User: The target is the SCP-2 sterol transfer family protein from Brevibacillus centrosporus.

Target sequence: MVGISGVLMEVAERLQRKAHVRLLTAGWDKRIGIVAVDTRLRWQMTFVKGSASCGEWKEDVPADLILHGNEKEIHMLLAGDALQYASVRQRVRFVGTLRDQLKLDAILRLTSK

Starting minibinder: MELVREADSDFSLSVDEEEGTATFRTARFSLKGAIYPRPGEKEPLWNILFDDPDDNFYVVEYRPDTGRFRVFVLDD

Modelled complex:
């Protein structure tokens, strides 16, 4: 079982391999902040020039879109599973523009196994 | 917040199911986007997202069983 950092790396790797998914990230340069409200852990995923990378999200760094939820729910969301995504999506709070929320939804769904 | 619907536009949509992409044509642009199915819908429904050079954002809902589509332009 991979943790949140591992799932984020899987998203980034699958994005590189799935050329049609990169249609979503072209020109979409954004920082996604992720907060597990139960464990207080923080991560970031950044999209730059069509690629994604992940790391620690430091408190002084602003983000374009912020996800708040329990760590388990965030893990399930990032996995992007077709059967679970709609349900888990309602249990993770997204703070940011609707455009950015819809973009991330599509990316996560398309980078699932 | 509500999406604005386009009713009287010369939009066209060409779907490439093998590639998993669609091409969306407006009066000004031809845009290519990735298709993803929306989960939890009673009838099959696919979404495609498009950004145009004039910073409009389109959400296209495509019904593969009928070939019909709806276009929503995102604004406030």
């Amino acid at each position: 079982m991979v943790g949140i950092s591992g799932v984020l790396m899987e998203v980034a790797e699958r994005l590189q391999r799935k050329a049609h998914v990169r249609l979503l990230t072209a020109g979409w340069d954004k920082r996604i902040g992720i907060v597990a409200v139960d464990t207080r852990l923080r991560w970031q995923m950044t999209f730059v020039k069509g690629s994604a990378s992940c790391g620690e999200w430091k408190e002084d760094v602003p983000a374009d879109l912020i996800l708040h939820g329990n760590e388990k729910e965030i893990h399930m969301l990032l996995a992007g599973d077709a059967l679970q995504y709609a349900s888990v999506r309602q249990r993770v709070r997204f703070v940011g523009t609707l455009r950015d929320q819809l973009k991330l939804d599509a990316i996560l769904r398309l980078t699932s196994k | 917040m509500e999406l604005v619907r386009e009713a009287d536009s010369d939009f066209s949509l060409s779907v490439d199911e093998e590639e998993g992409t669609a091409t969306f044509r407006t009066a000004r642009f031809s845009l290519k986007g990735a298709i993803y199915p929306r989960p939890g819908e009673k009838e099959p429904l696919w979404n495609i997202l498009f950004d145009d050079p004039d910073d409009n954002f389109y959400v296209v809902e495509y019904r593969p069983d009928t070939g019909r589509f709806r276009v929503f332009v995102l604004d406030d």

Expert: All structures and binding changes discussed here are computational predictions, unconfirmed by measurement.

User: What do the binder mutations Y36R and L74Y do?

Expert: The mutant ranks far worse and cannot be placed reliably. Loop residue Y36 lies against the target's A106 and R109, and strand residue L74 against its L98 and R99. Arginine may repel R109, but either mutation could be responsible.

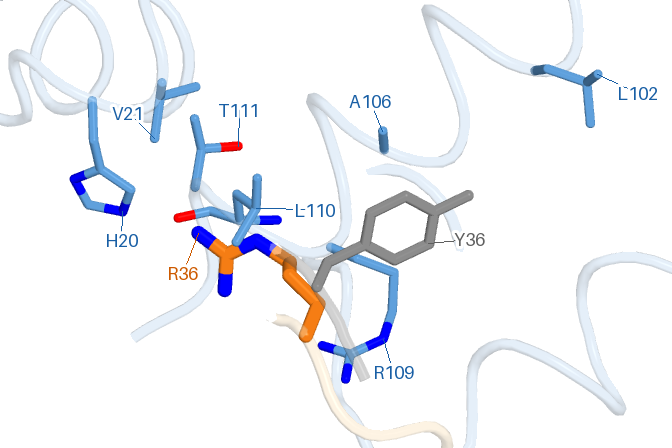
Y36R overlaid on the reference pose near target A106 and R109, with the old side chain gray, the new orange and target residues blue. Dashes in these pictures mark polar contacts in a single prediction; the text counts only contacts that most of the models share.

User: And K32L with L74F?

Expert: This pair comes out far behind in the prediction, with no dependable binding mode. K32, on a strand, only grazes the target's L23. Phenylalanine may fit poorly where L74 sits, though the effects cannot be separated.

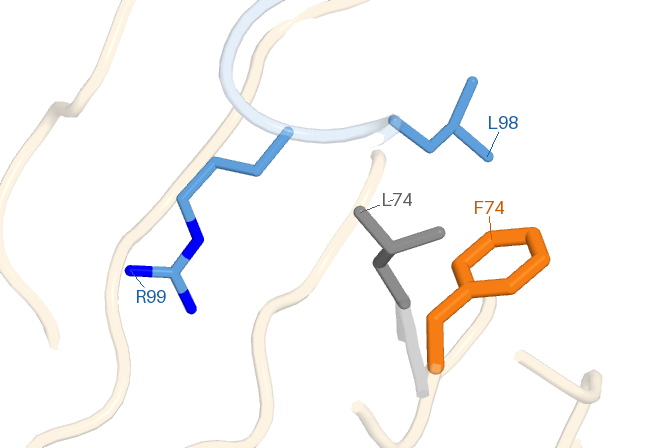
L74F overlaid on the reference pose beside target L98 and R99.

User: What about G20F?

Expert: By the model, it is much less likely to bind, and its placement is uncertain. Strand residue G20 just brushes the target's H20, so that slight contact explains little. The binder's fold may prefer glycine's flexibility here.

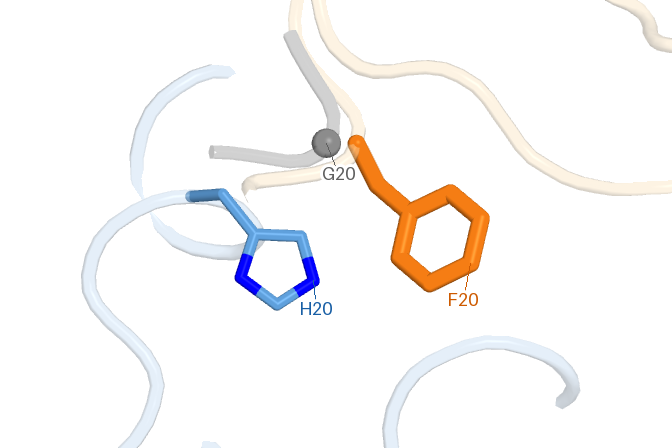
G20F beside target H20.

User: How do P37V and L49A fare?

Expert: They rank far worse, without a convincing complex. Loop residue P37 hardly reaches the target's R109, whereas strand residue L49 nestles against its L24 and L102. Alanine could leave a hydrophobic gap, but losing proline could also reshape the loop.

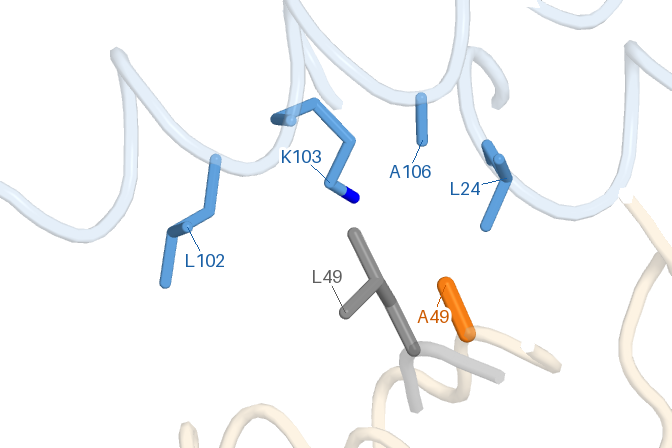
L49A near target L24 and L102.

User: What happens with N56W?

Expert: The prediction puts it far behind and settles on no position. N56, on a strand, merely skims the target's R99. Tryptophan may disturb neighboring binder residues D55 and F57, which both engage that arginine.

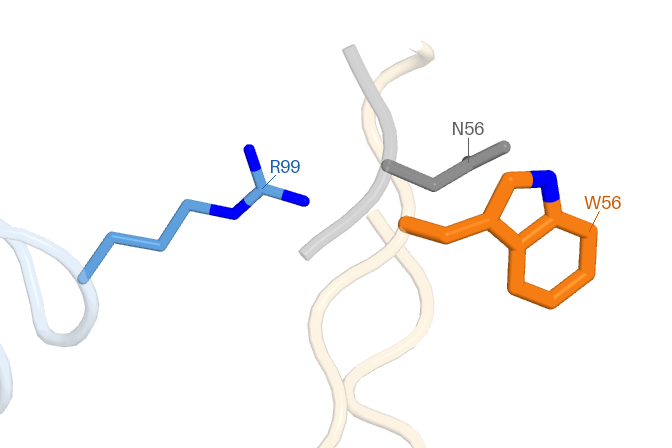
N56W beside target R99.

User: And K32R with L49E?

Expert: This mutant ranks far worse and docks unreliably. Arginine preserves the charge of K32, while glutamate would put a charge against the target's hydrophobic L24 and L102. That seems the likelier problem, though neither mutation is isolated.

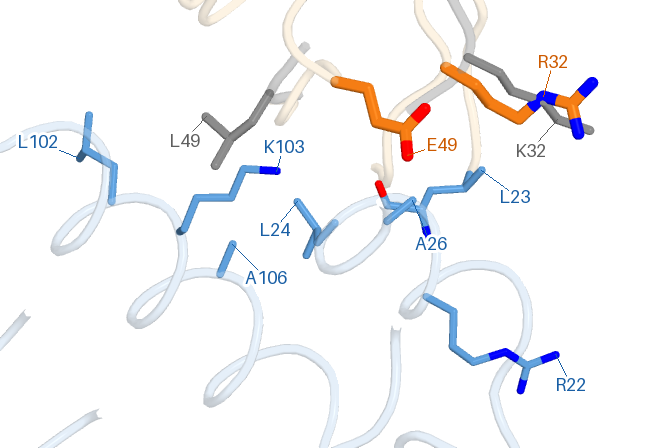
L49E and K32R overlaid on the reference pose near target L23, L24 and L102.

User: What does Y36Q do?

Expert: It ranks better and becomes the reference. Glutamine keeps the contact with the target's A106 but gives up tyrosine's packing on R109. A slimmer, neutral side chain may fit more easily. The binder's R38 also approaches the like-charged R109, so the contacts alone do not explain the gain.

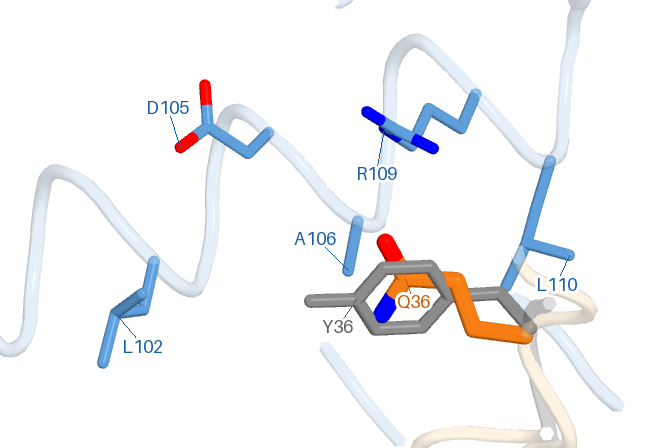
Y36Q near target A106, R109 and L110.

User: How about K32T with Q36E?

Expert: The model finds this much less likely to bind and cannot position it confidently. In the reference, K32 rests on the target's L23 and Q36 on its A106. Threonine may be too short, or glutamate's charge may be unwelcome beside alanine.

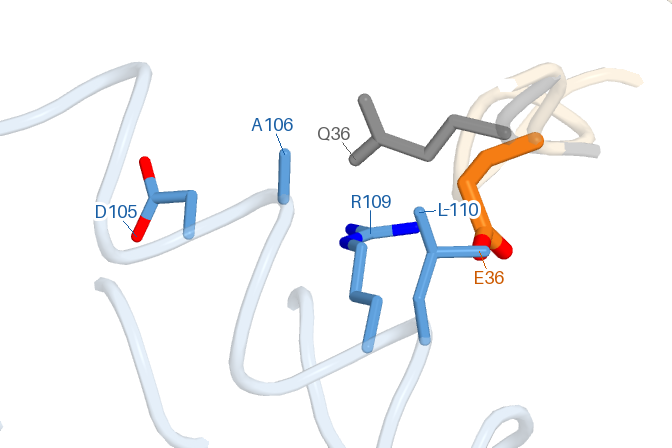
Q36E overlaid on the reference pose near target A106 and R109.

User: And D10G with W46Y?

Expert: The mutant ranks about level, so the reference stays. Neither loop position 10 nor strand position 46 touches the target consistently, before or after, which fits the lack of change.

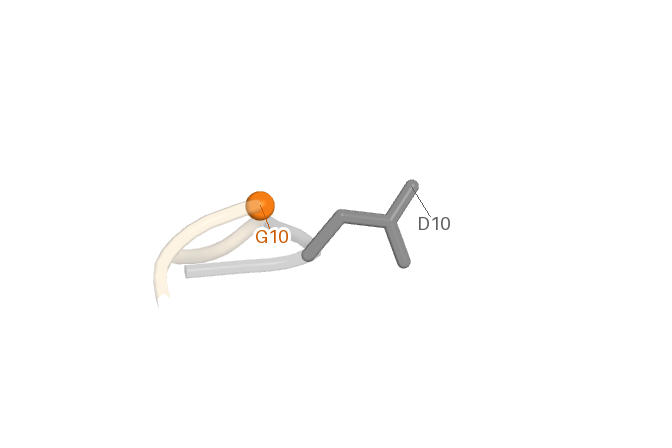
D10G, with no target residue near enough to draw.

User: What about D51E?

Expert: It comes out far behind in the prediction, with no trustworthy placement. Strand residue D51 forms salt bridges with the target's R99 and K103. Glutamate keeps the charge but is longer, suggesting that these bridges depend on precise reach.

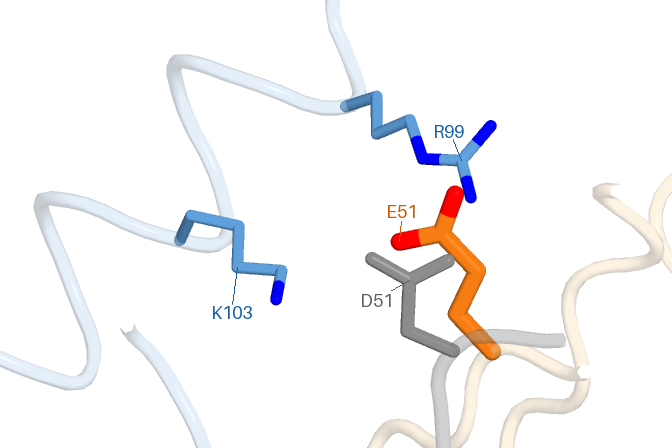
D51E overlaid on the reference pose beside target R99 and K103.

User: How do S30T and F57L compare?

Expert: Together they are more likely to bind, by the model, and both enter the reference alongside Q36. Strand position 30 has no lasting target contact either way. F57 lies against the target's R99, L102 and K103, while L57 retains only R99. Leucine might ease crowding, or threonine might steady the strand, so neither gets sole credit.

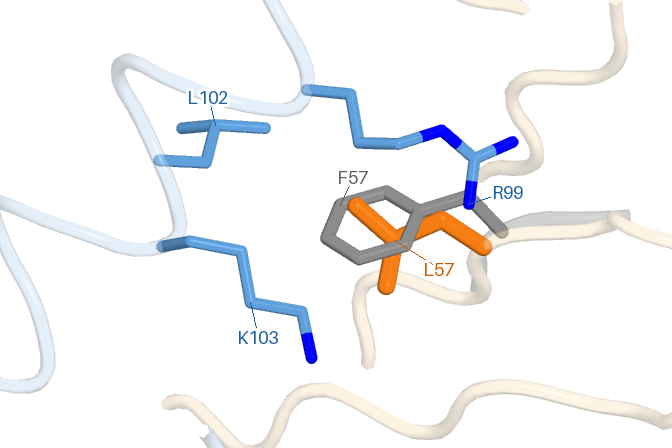
F57L near target R99, L102 and K103.

User: What does G20F do on this reference?

Expert: It ranks far worse, and the complex is again uncertain. G20 still only grazes the target's H20, so the contacts offer little explanation.

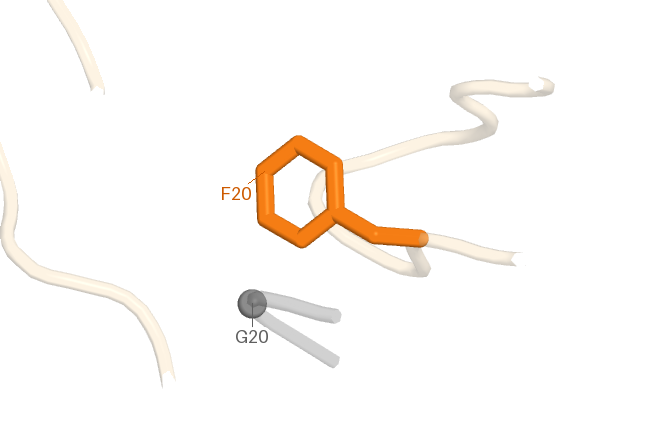
G20F overlaid on the reference pose, with no target residue near enough to draw.

User: And K32Y?

Expert: The prediction leaves it far behind, without a reliable binding mode. Lysine's long carbon chain lies against the target's L23. Its combination of reach, flexibility and charge may be hard to replace.

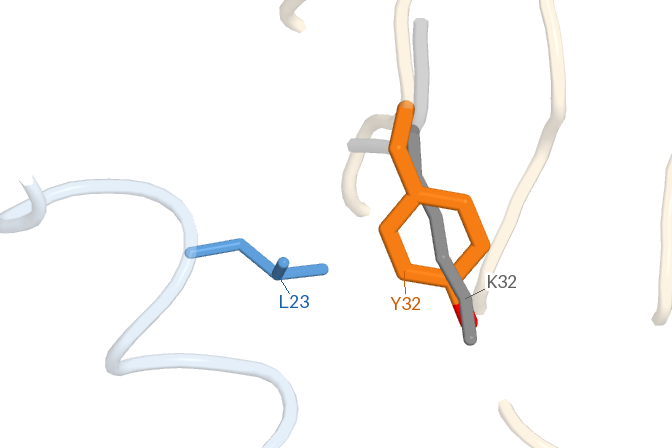
K32Y overlaid on the reference pose beside target L23.

User: What about G20F with R38H?

Expert: This pair ranks far worse and finds no dependable position. Loop residue R38 has no persistent target contact in this reference. G20F alone already does similar damage, so histidine's effect is unclear.

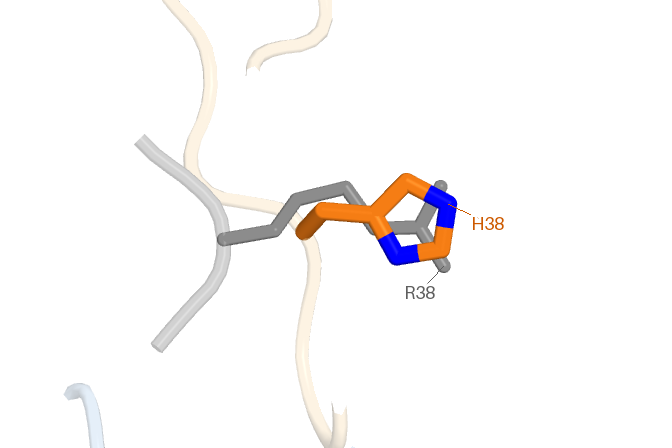
R38H overlaid on the reference pose, with no target residue near enough to draw.

User: How do P39W and L74Y fare?

Expert: They come out far behind in the prediction. Loop residue P39 sits on the target's A82 and L83, while tryptophan keeps A82, loses L83 and reaches Y85, A86 and R109. Y74 keeps the target's L98 but loses R99, and the binder's Q36 loses its contact with target L110. The larger rings may shift the binder out of its fit.

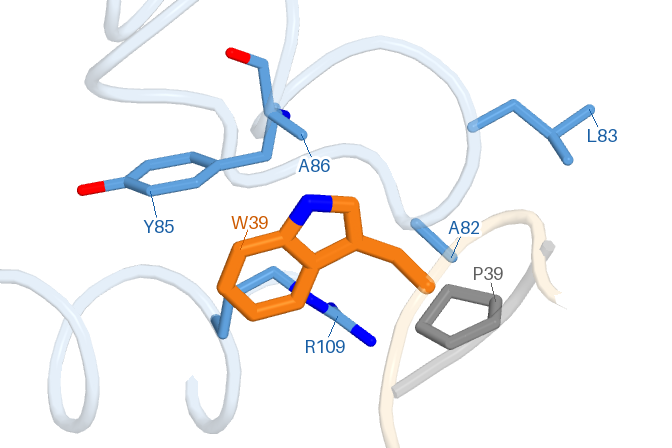
P39W among target A82, L83, Y85, A86 and R109.

User: And G20F with L57F?

Expert: The mutant ranks worse, so the reference stands. F20 just brushes the target's H20, as glycine does, and F57 regains its L102 and K103 alongside R99. The drop is smaller than with G20F alone on this reference, so F57 may partly compensate.

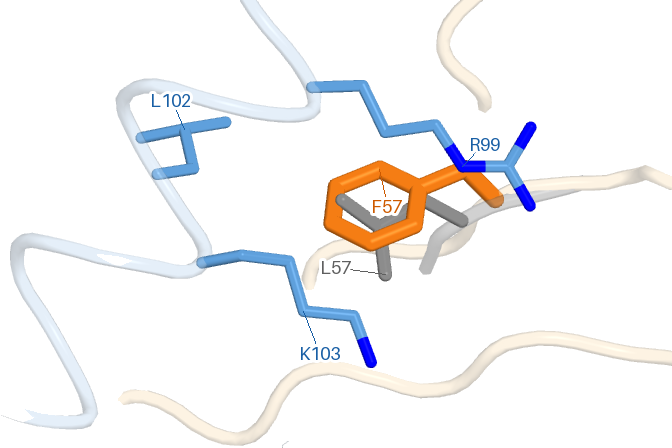
L57F near target R99, L102 and K103.

User: What do A34L and D76G do?

Expert: By the model, they make binding much less likely and leave the placement unresolved. Strand residue A34 fits against the target's H20, and terminal D76 forms a salt bridge with its R99. Leucine may crowd the former, and glycine removes the acidic side chain from the latter. Either could matter.

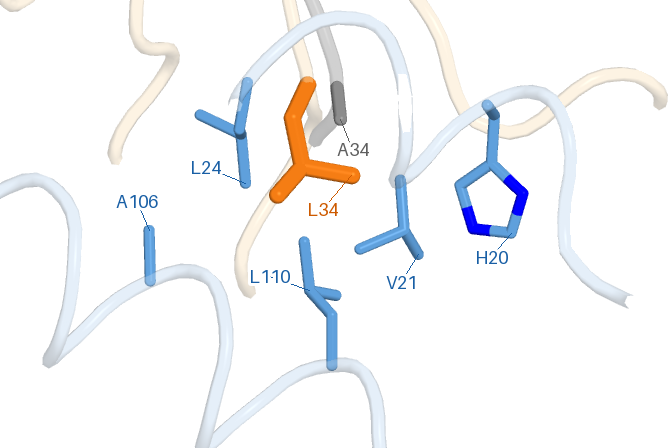
A34L overlaid on the reference pose near target H20, V21 and L24.

User: Which design is best overall?

Expert: The one carrying S30T, Y36Q and F57L ranks far better than the start and has a confidently predicted interface.

Its sequence: MELVREADSDFSLSVDEEEGTATFRTARFTLKGAIQPRPGEKEPLWNILFDDPDDNLYVVEYRPDTGRFRVFVLDD

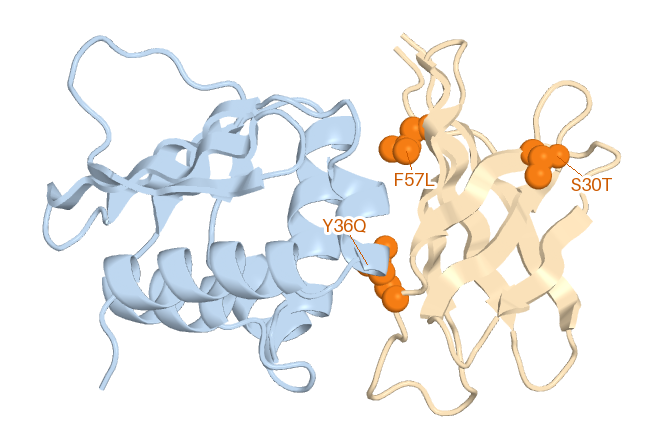
The final complex, with the target pale blue, the binder pale orange and side chains that differ from the start as orange spheres.

User: What does this target want from a binder?

Expert: The predictions favor acidic groups around the target's R99 and K103. The binder's D51 bridges both, with aspartate preferred over glutamate, while D76 pairs with R99 and D55 hydrogen-bonds to it through the backbone.

Leucines cover the neighboring surface: binder L3 and L74 meet target L98, L49 meets L24 and L102, and L57 lies along R99. Neutral Q36 suits the target's A106 and L110, long K32 its L23, small A34 its H20, and P39 its A82 and L83.

The predictions argue against G20F, K32Y and N56W. With less certainty, because these mutations come in pairs, they also discourage charge at binder positions 36 and 49, shrinking L49, removing the D76 side chain, and adding bulk at 34, 39 or 74. Here, touching more of the target does not by itself improve predicted binding.